User: A proline sits in a loop at the binding site of transcription elongation factor GreA from Erysipelotrichaceae, close to several greasy side chains. What suits this surface?

The target, possibly one domain of the protein: MDKIYVTKEGYESLKAELRYLIDVERPQVLQEIKEARAQGDLSENADYDAARDKQAIIEAKITELTEKIENAQIIATTGNSNVVKIGCYVVLKFSNGLPEAEYHIVGSTEVNPKENKISNECALAKAIMGAKTGDVVTVKAAKPYEVEITYCGMKSSKK

The starting 94-residue minibinder: SAELAREIERIEREFYEIVAEFQDFTFANYLDSPEARRLIKEFYDATERFQAILREARYVEDDDKMAALIVRLRTLLDQLRGLLAELKEIARNQ

Backbone model:
């Protein structure tokens, strides 16, 4: 199950949407089904079929939002942060010979290896997430290596 | 069509998985030979082509055109997998 990263406001918005589906839309469609059923011959009832289709959509949305909320990780989008998070620029020293360089931790759809934009889902990014400048972190891989975080900020160290 | 749209979504997930695997590999295995640098550049170039085609696909409604774009995307995925396999072979021989 993939993690999703949301602001606190986004998380509350997801919860509010889910609550609305459960408290308002689901009961309404159940009432529509009940009323359509009361009209008689269900085998050829267009209102009943439409209500059942709407019910399927609502239940799918509830399942989707429930999974998003269960897999959500709240990130800070404002203020100064001294810990590694998505959107950070980090400067890393490697134990395995790779030159020290700056990387930008981005979402998977924004990756650009040529520009050192690394996915928040790659092993390196996962290992350093939540760490602080000065920390030394071991990255689990077939050939494990260590990285030291020498800079972390929401702006490039070169700018 | 809905089927073609689902295929695009599968292709996109595979692409990001391959890119993540490439990044993981290149961080764990520092390769600085001319052959390795060439393969890495080819990987970057194929990634850029993939993303350009994916952007084009957002505006395509014709199923025949969409099917053609899917073939091109699948070809690039195979190329990316092959380049990563070659990089892994270089690392095994060092």
């Amino acid at each position: 199950m993939d993690k999703i990263y949301v602001t606190k406001e986004g998380y509350e918005s997801l919860k509010a949407e889910l609550r609305y589906l459960i408290d308002v839309e689901r009961p309404q469609v159940l009432q529509e089904i009940k009323e359509a059923r009361a009209q008689g011959d269900l085998s050829e009832n267009a209102d009943y079929d439409a209500a059942r289709d709407k019910q399927a959509i609502i239940e799918a949305k509830i399942t989707e939002l429930t999974e998003k909320i269960e897999n959500a990780q709240i990130i800070a989008t404002t203020g100064n942060s001294n810990v590694v998070k998505i959107g950070c620029y980090v400067v890393l020293k490697f134990s395995n010979g790779l030159p020290e360089a700056e990387y930008h931790i981005v979402g998977s759809t924004e990756v650009n290896p040529k520009e050192n934009k690394i996915s928040n889902e790659c092993a390196l990014a996962k290992a350093i997430m939540g760490a602080k400048t000065g920390d030394v972190v071991t990255v689990k891989a077939a050939k494990p290596y260590e990285v030291e975080i020498t800079y972390c900020g929401m702006k490039s160290s070169k700018k | 069509s809905a089927e073609l749209a689902r295929e695009i979504e599968r292709i996109e997930r595979e692409f990001y998985e391959i890119v993540a695997e490439f990044q993981d590999f290149t961080f764990a295995n520092y390769l600085d030979s001319p052959e390795a640098r060439r393969l890495i550049k080819e990987f970057y170039d194929a990634t850029e082509r993939f993303q350009a085609i994916l952007r084009e696909a957002r505006y395509v409604e014709d199923d025949d055109k969409m099917a053609a774009l899917i073939v091109r995307l699948r070809t690039l995925l195979d190329q990316l997998r092959g380049l990563l396999a070659e990089l892994k072979e270089i690392a095994r021989n060092q």

Model: The binder's first helix lies along target residues including V111, I118 and L124, and its second meets that proline, P113. Every structure and effect on binding here comes from computation, not experiment. Each design is compared with the best so far, the incumbent.

User: Is the design with A20→V and Q23→Y a poorer binder than the start?

Model: No, it is predicted to bind far better, and becomes the incumbent. In the first helix, A20 only grazes target C122, whereas valine rests against E121 and C122. Y23 keeps glutamine's contact with I118 and its hydrogen bond to the K117 backbone, gives up the bond to S119, and reaches P113 and C122. Added nonpolar contact probably helps, though neither replacement can be credited alone.

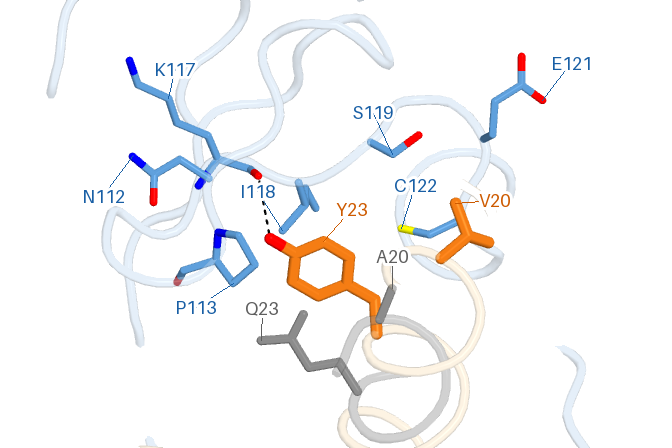
Q23→Y and A20→V near target P113, I118 and C122, with old side chains gray, new ones orange and target residues blue. In every panel, a dashed line is a polar contact in that particular model; the discussion ignores those that don't recur across predictions.

User: Should I prioritize D45→E in the second helix?

Model: No particular reason; predicted binding is about unchanged, so the incumbent stays. Aspartate brushes target K114, while the longer glutamate finds no lasting contact. Binder E48 also loses its salt bridge to K114, apparently at little cost.

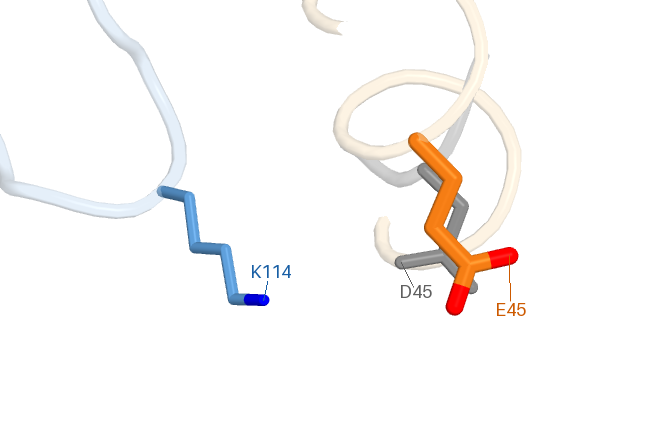
D45→E with target K114.

User: What's the binding outcome of D24→N with N29→A?

Model: A predicted reduction, so both are dropped. N24 keeps aspartate's hydrogen bond to the target's A123 backbone and adds contact with C122. In the binder's loop, alanine loses a faint touch on target K143. A neutral amide may make a weaker hydrogen bond than a carboxylate, but the two effects cannot be separated.

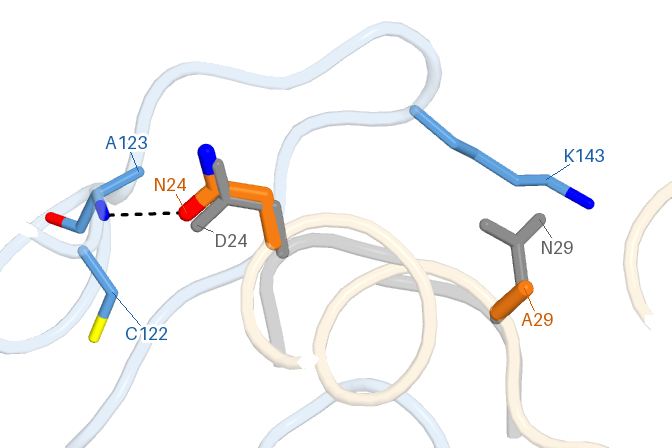
D24→N and N29→A with target C122, A123 and K143.

User: Is the design with N29→D and E48→V poorer than the incumbent?

Model: Yes, a poorer binder in the predictions, and it is set aside. D29 gains a salt bridge to target K143, while V48 loses the one to K114 and hardly reaches it. Binder T47 also leaves target P113. The new charge pair brings no net gain, and the cause of the decline is uncertain.

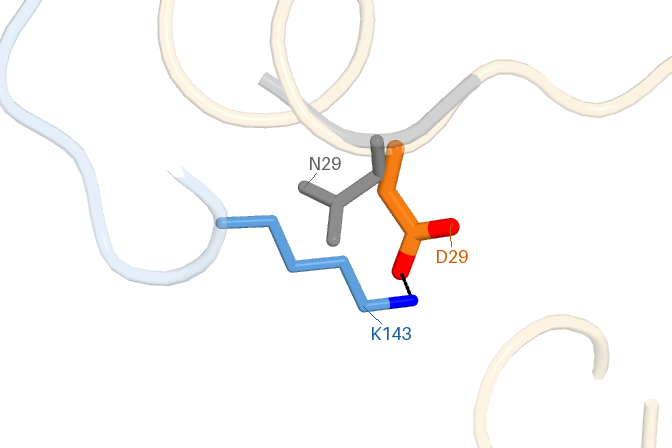
N29→D with target K143.

User: Should I prioritize Y23→E with F27→M?

Model: No, deprioritize it; predicted binding falls sharply. E23 keeps I118 but loses P113 and C122, and its hydrogen bond moves from the target's K117 backbone to S119. F27, late in the first helix, nestles among target F94, L98, Y103, I118 and L124; methionine misses F94 and L98. Removing either ring could be responsible.

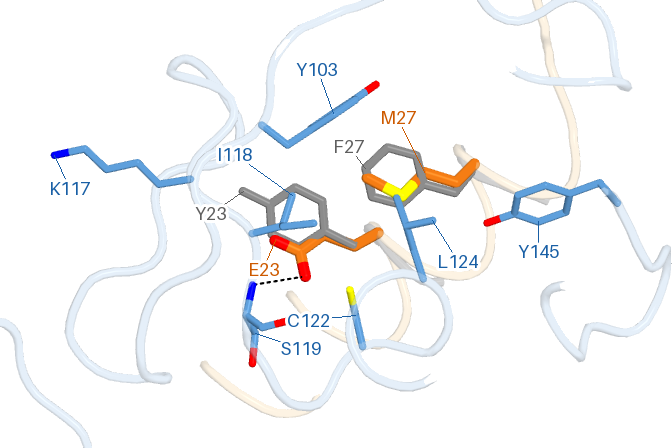
F27→M and Y23→E with target Y103, I118, C122 and L124.

User: What's the binding outcome of N29→Y?

Model: No meaningful shift is predicted, and N29 stays. Tyrosine lies against target A142 and K143, where asparagine only skims K143. Extra contact at this edge seems to count for little.

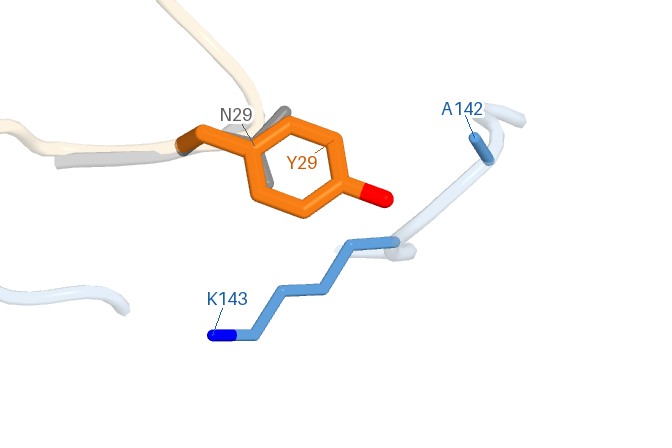
N29→Y with target A142 and K143.

User: Is the F27→E design a poorer binder than the incumbent?

Model: Yes, far poorer by prediction, and it is rejected. The complex cannot be modelled reliably, so glutamate's contacts are unknown. It probably suffers both from losing the ring and from bringing a charge to a hydrophobic pocket.

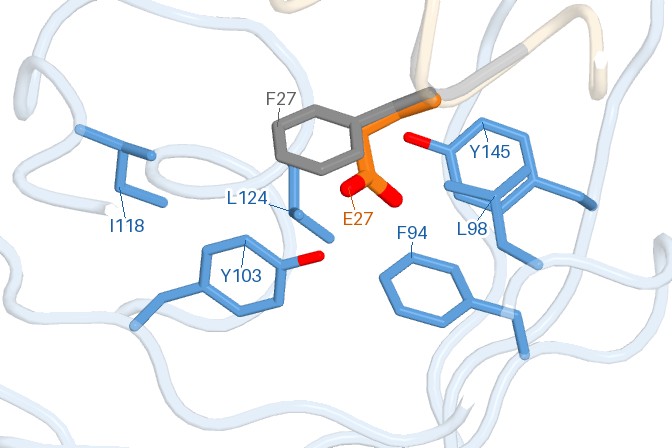
F27→E laid onto the earlier design's pose, with target F94, L98, Y103, I118 and L124.

User: Should I prioritize E48→R with E61→L?

Model: No particular reason; computed binding holds about level, and the incumbent remains. R48 replaces the salt bridge to target K114 with a nearby like charge. In a binder loop, L61 gives up a salt bridge to target K54, escapes a like charge at E25, and leans on K54 and I57. The effects may cancel, or these charge pairs may matter little.

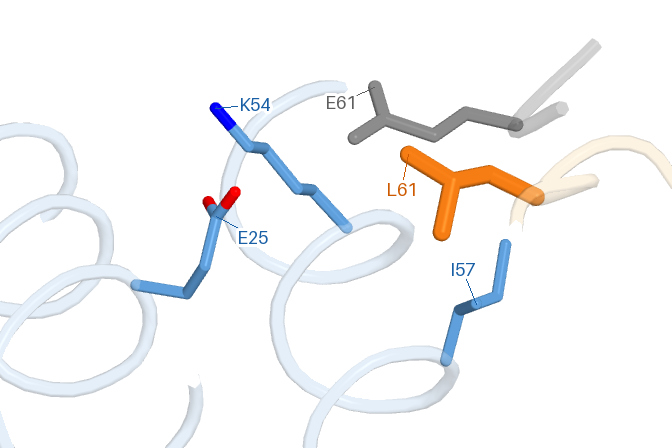
E61→L with target E25, K54 and I57.

User: What's the binding outcome of E9→L with F27→Q?

Model: A large predicted reduction, so neither is kept. L9, early in the first helix, turns a like-charge approach to target E64 into simple contact. Q27 retains the backbone hydrogen bond to target N96, but of the pocket residues touches only L124. Given the glutamate result, position 27 is the likelier cause.

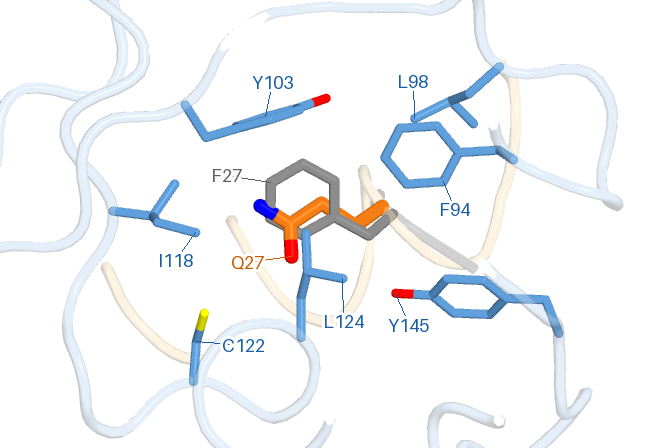
F27→Q with target F94, L98, Y103, I118 and L124.

User: Is the F27→A design poorer than the incumbent?

Model: Yes, it is expected to bind far more weakly, and F27 stays. Alanine preserves the backbone bond to target N96 but vacates the pocket. Binder V20 also loses E121, and Y23 loses C122. With no charge introduced, this points to the ring itself as an anchor.

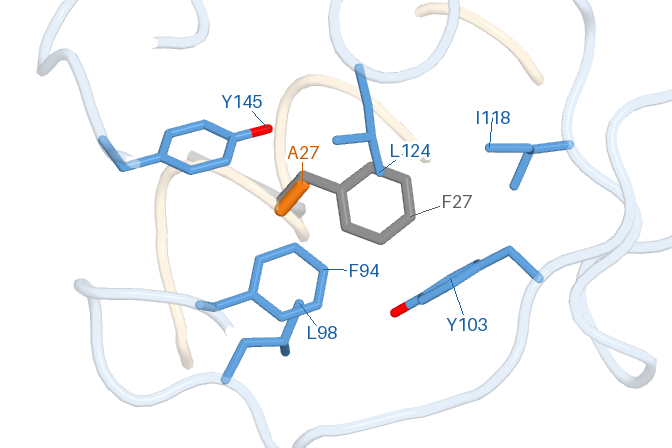
F27→A with target F94, L98, Y103, I118 and L124.

User: Should I prioritize T47→V in the second helix?

Model: Yes, prioritize it; predicted binding rises, and this becomes the incumbent. Both side chains sit against target P113. Valine has nearly threonine's shape, with a methyl in place of the hydroxyl, which plausibly suits proline's nonpolar ring better.

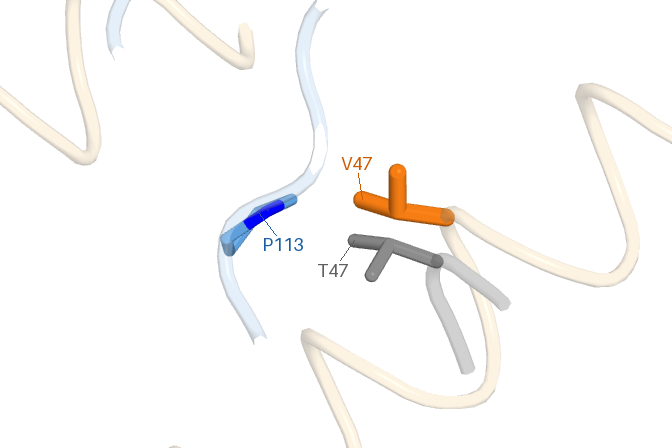
T47→V with target P113.

User: What's the binding outcome of Y16→I?

Model: A reduction in modelled binding, so Y16 remains. From the first helix, tyrosine spans target S108 and T109, whereas isoleucine meets only S108. The shorter side chain probably covers too little of this loop.

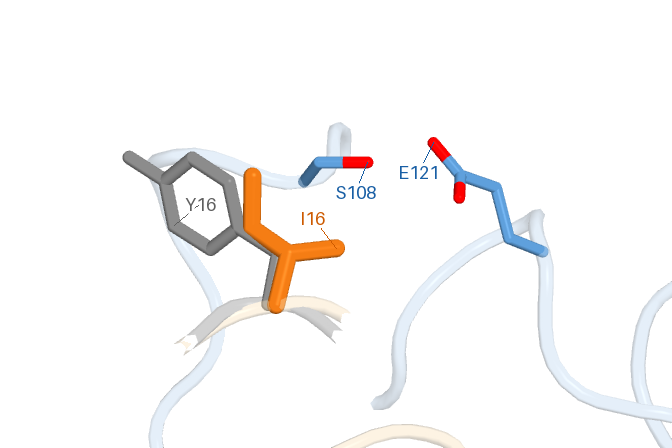
Y16→I with target S108 and E121, the old binder laid onto the new pose.

User: Is the Y30→P design poorer than the incumbent?

Model: No, it is predicted to be about equivalent, and the incumbent stands. In the binder's loop, tyrosine lies across target G97, L98 and P99, while proline meets N96 and L98. Binder F27 also gains target Y145. A large ring seems dispensable at position 30.

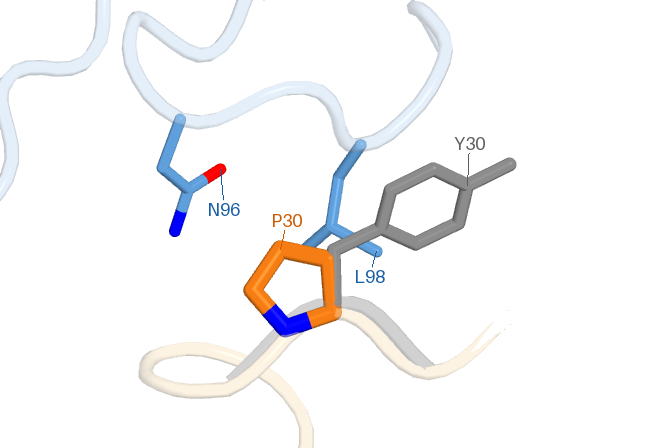
Y30→P with target N96 and L98, the old binder laid onto the new pose.

User: Should I prioritize Y30→P together with Y44→A?

Model: Yes; computed binding rises, making this the incumbent. P30 again meets target N96 and L98. In the second helix, A44 touches target P113 and K114, just as tyrosine does. Binder F22 now reaches P113, and Q51 gains a hydrogen bond to the T109 backbone. Since Y30→P alone changes little, the gain points to Y44→A, by itself or in combination. Less bulk may let the helices settle closer.

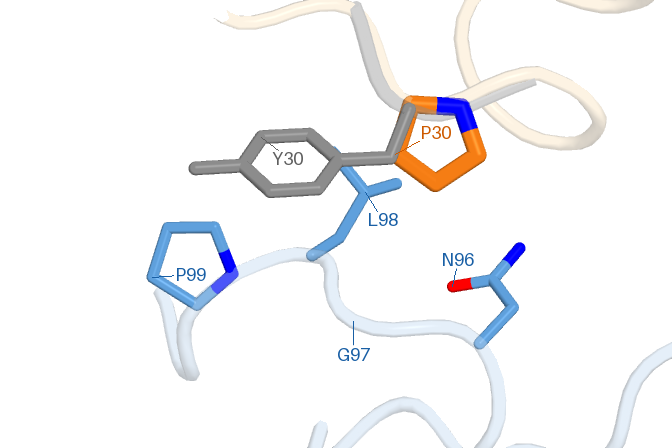
Y30→P with target N96, G97, L98 and P99.

User: What's the binding outcome of F25→L with T26→V?

Model: No meaningful shift in the prediction, so neither is adopted. Both lie in the first helix, where position 25 has no persistent target contact and position 26 only brushes target L98, before and after.

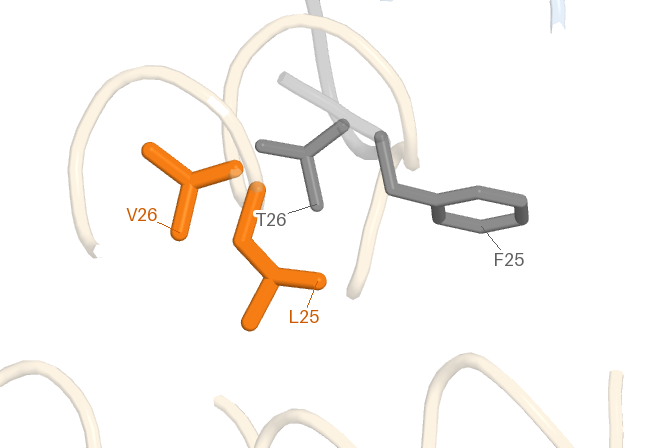
T26→V and F25→L, with no target residue close enough to draw.

User: Which design comes out best?

Model: The one carrying A20→V, Q23→Y, Y30→P, Y44→A and T47→V. It has a confidently modelled interface and is predicted to bind far better than the start.

Its sequence: SAELAREIERIEREFYEIVVEFYDFTFANPLDSPEARRLIKEFADAVERFQAILREARYVEDDDKMAALIVRLRTLLDQLRGLLAELKEIARNQ

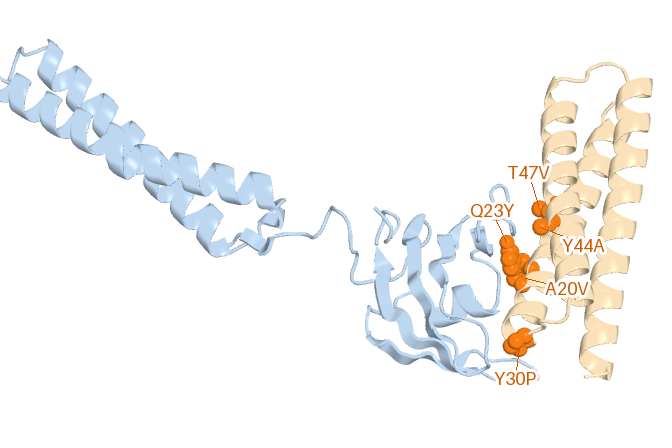
The whole final complex, target pale blue and binder pale orange, with side chains that differ from the start as orange spheres.

User: So what does this target want from a binder?

Model: The predictions favor phenylalanine at binder position 27, filling the pocket of target F94, L98, Y103, I118 and L124. They favor V20 and Y23 as a pair around target C122, and Y16 across S108 and T109. Against target P113 they prefer nonpolar V47 and a small residue at 44, the latter seen only alongside P30. D24 and Q51 supply hydrogen bonds to the target's backbone.

They disfavor small, polar or charged replacements at 27, and isoleucine at 16. No design that alters charge pairing with target K114, K143 or K54 improves predicted binding, so well-fitted nonpolar contact appears to matter more.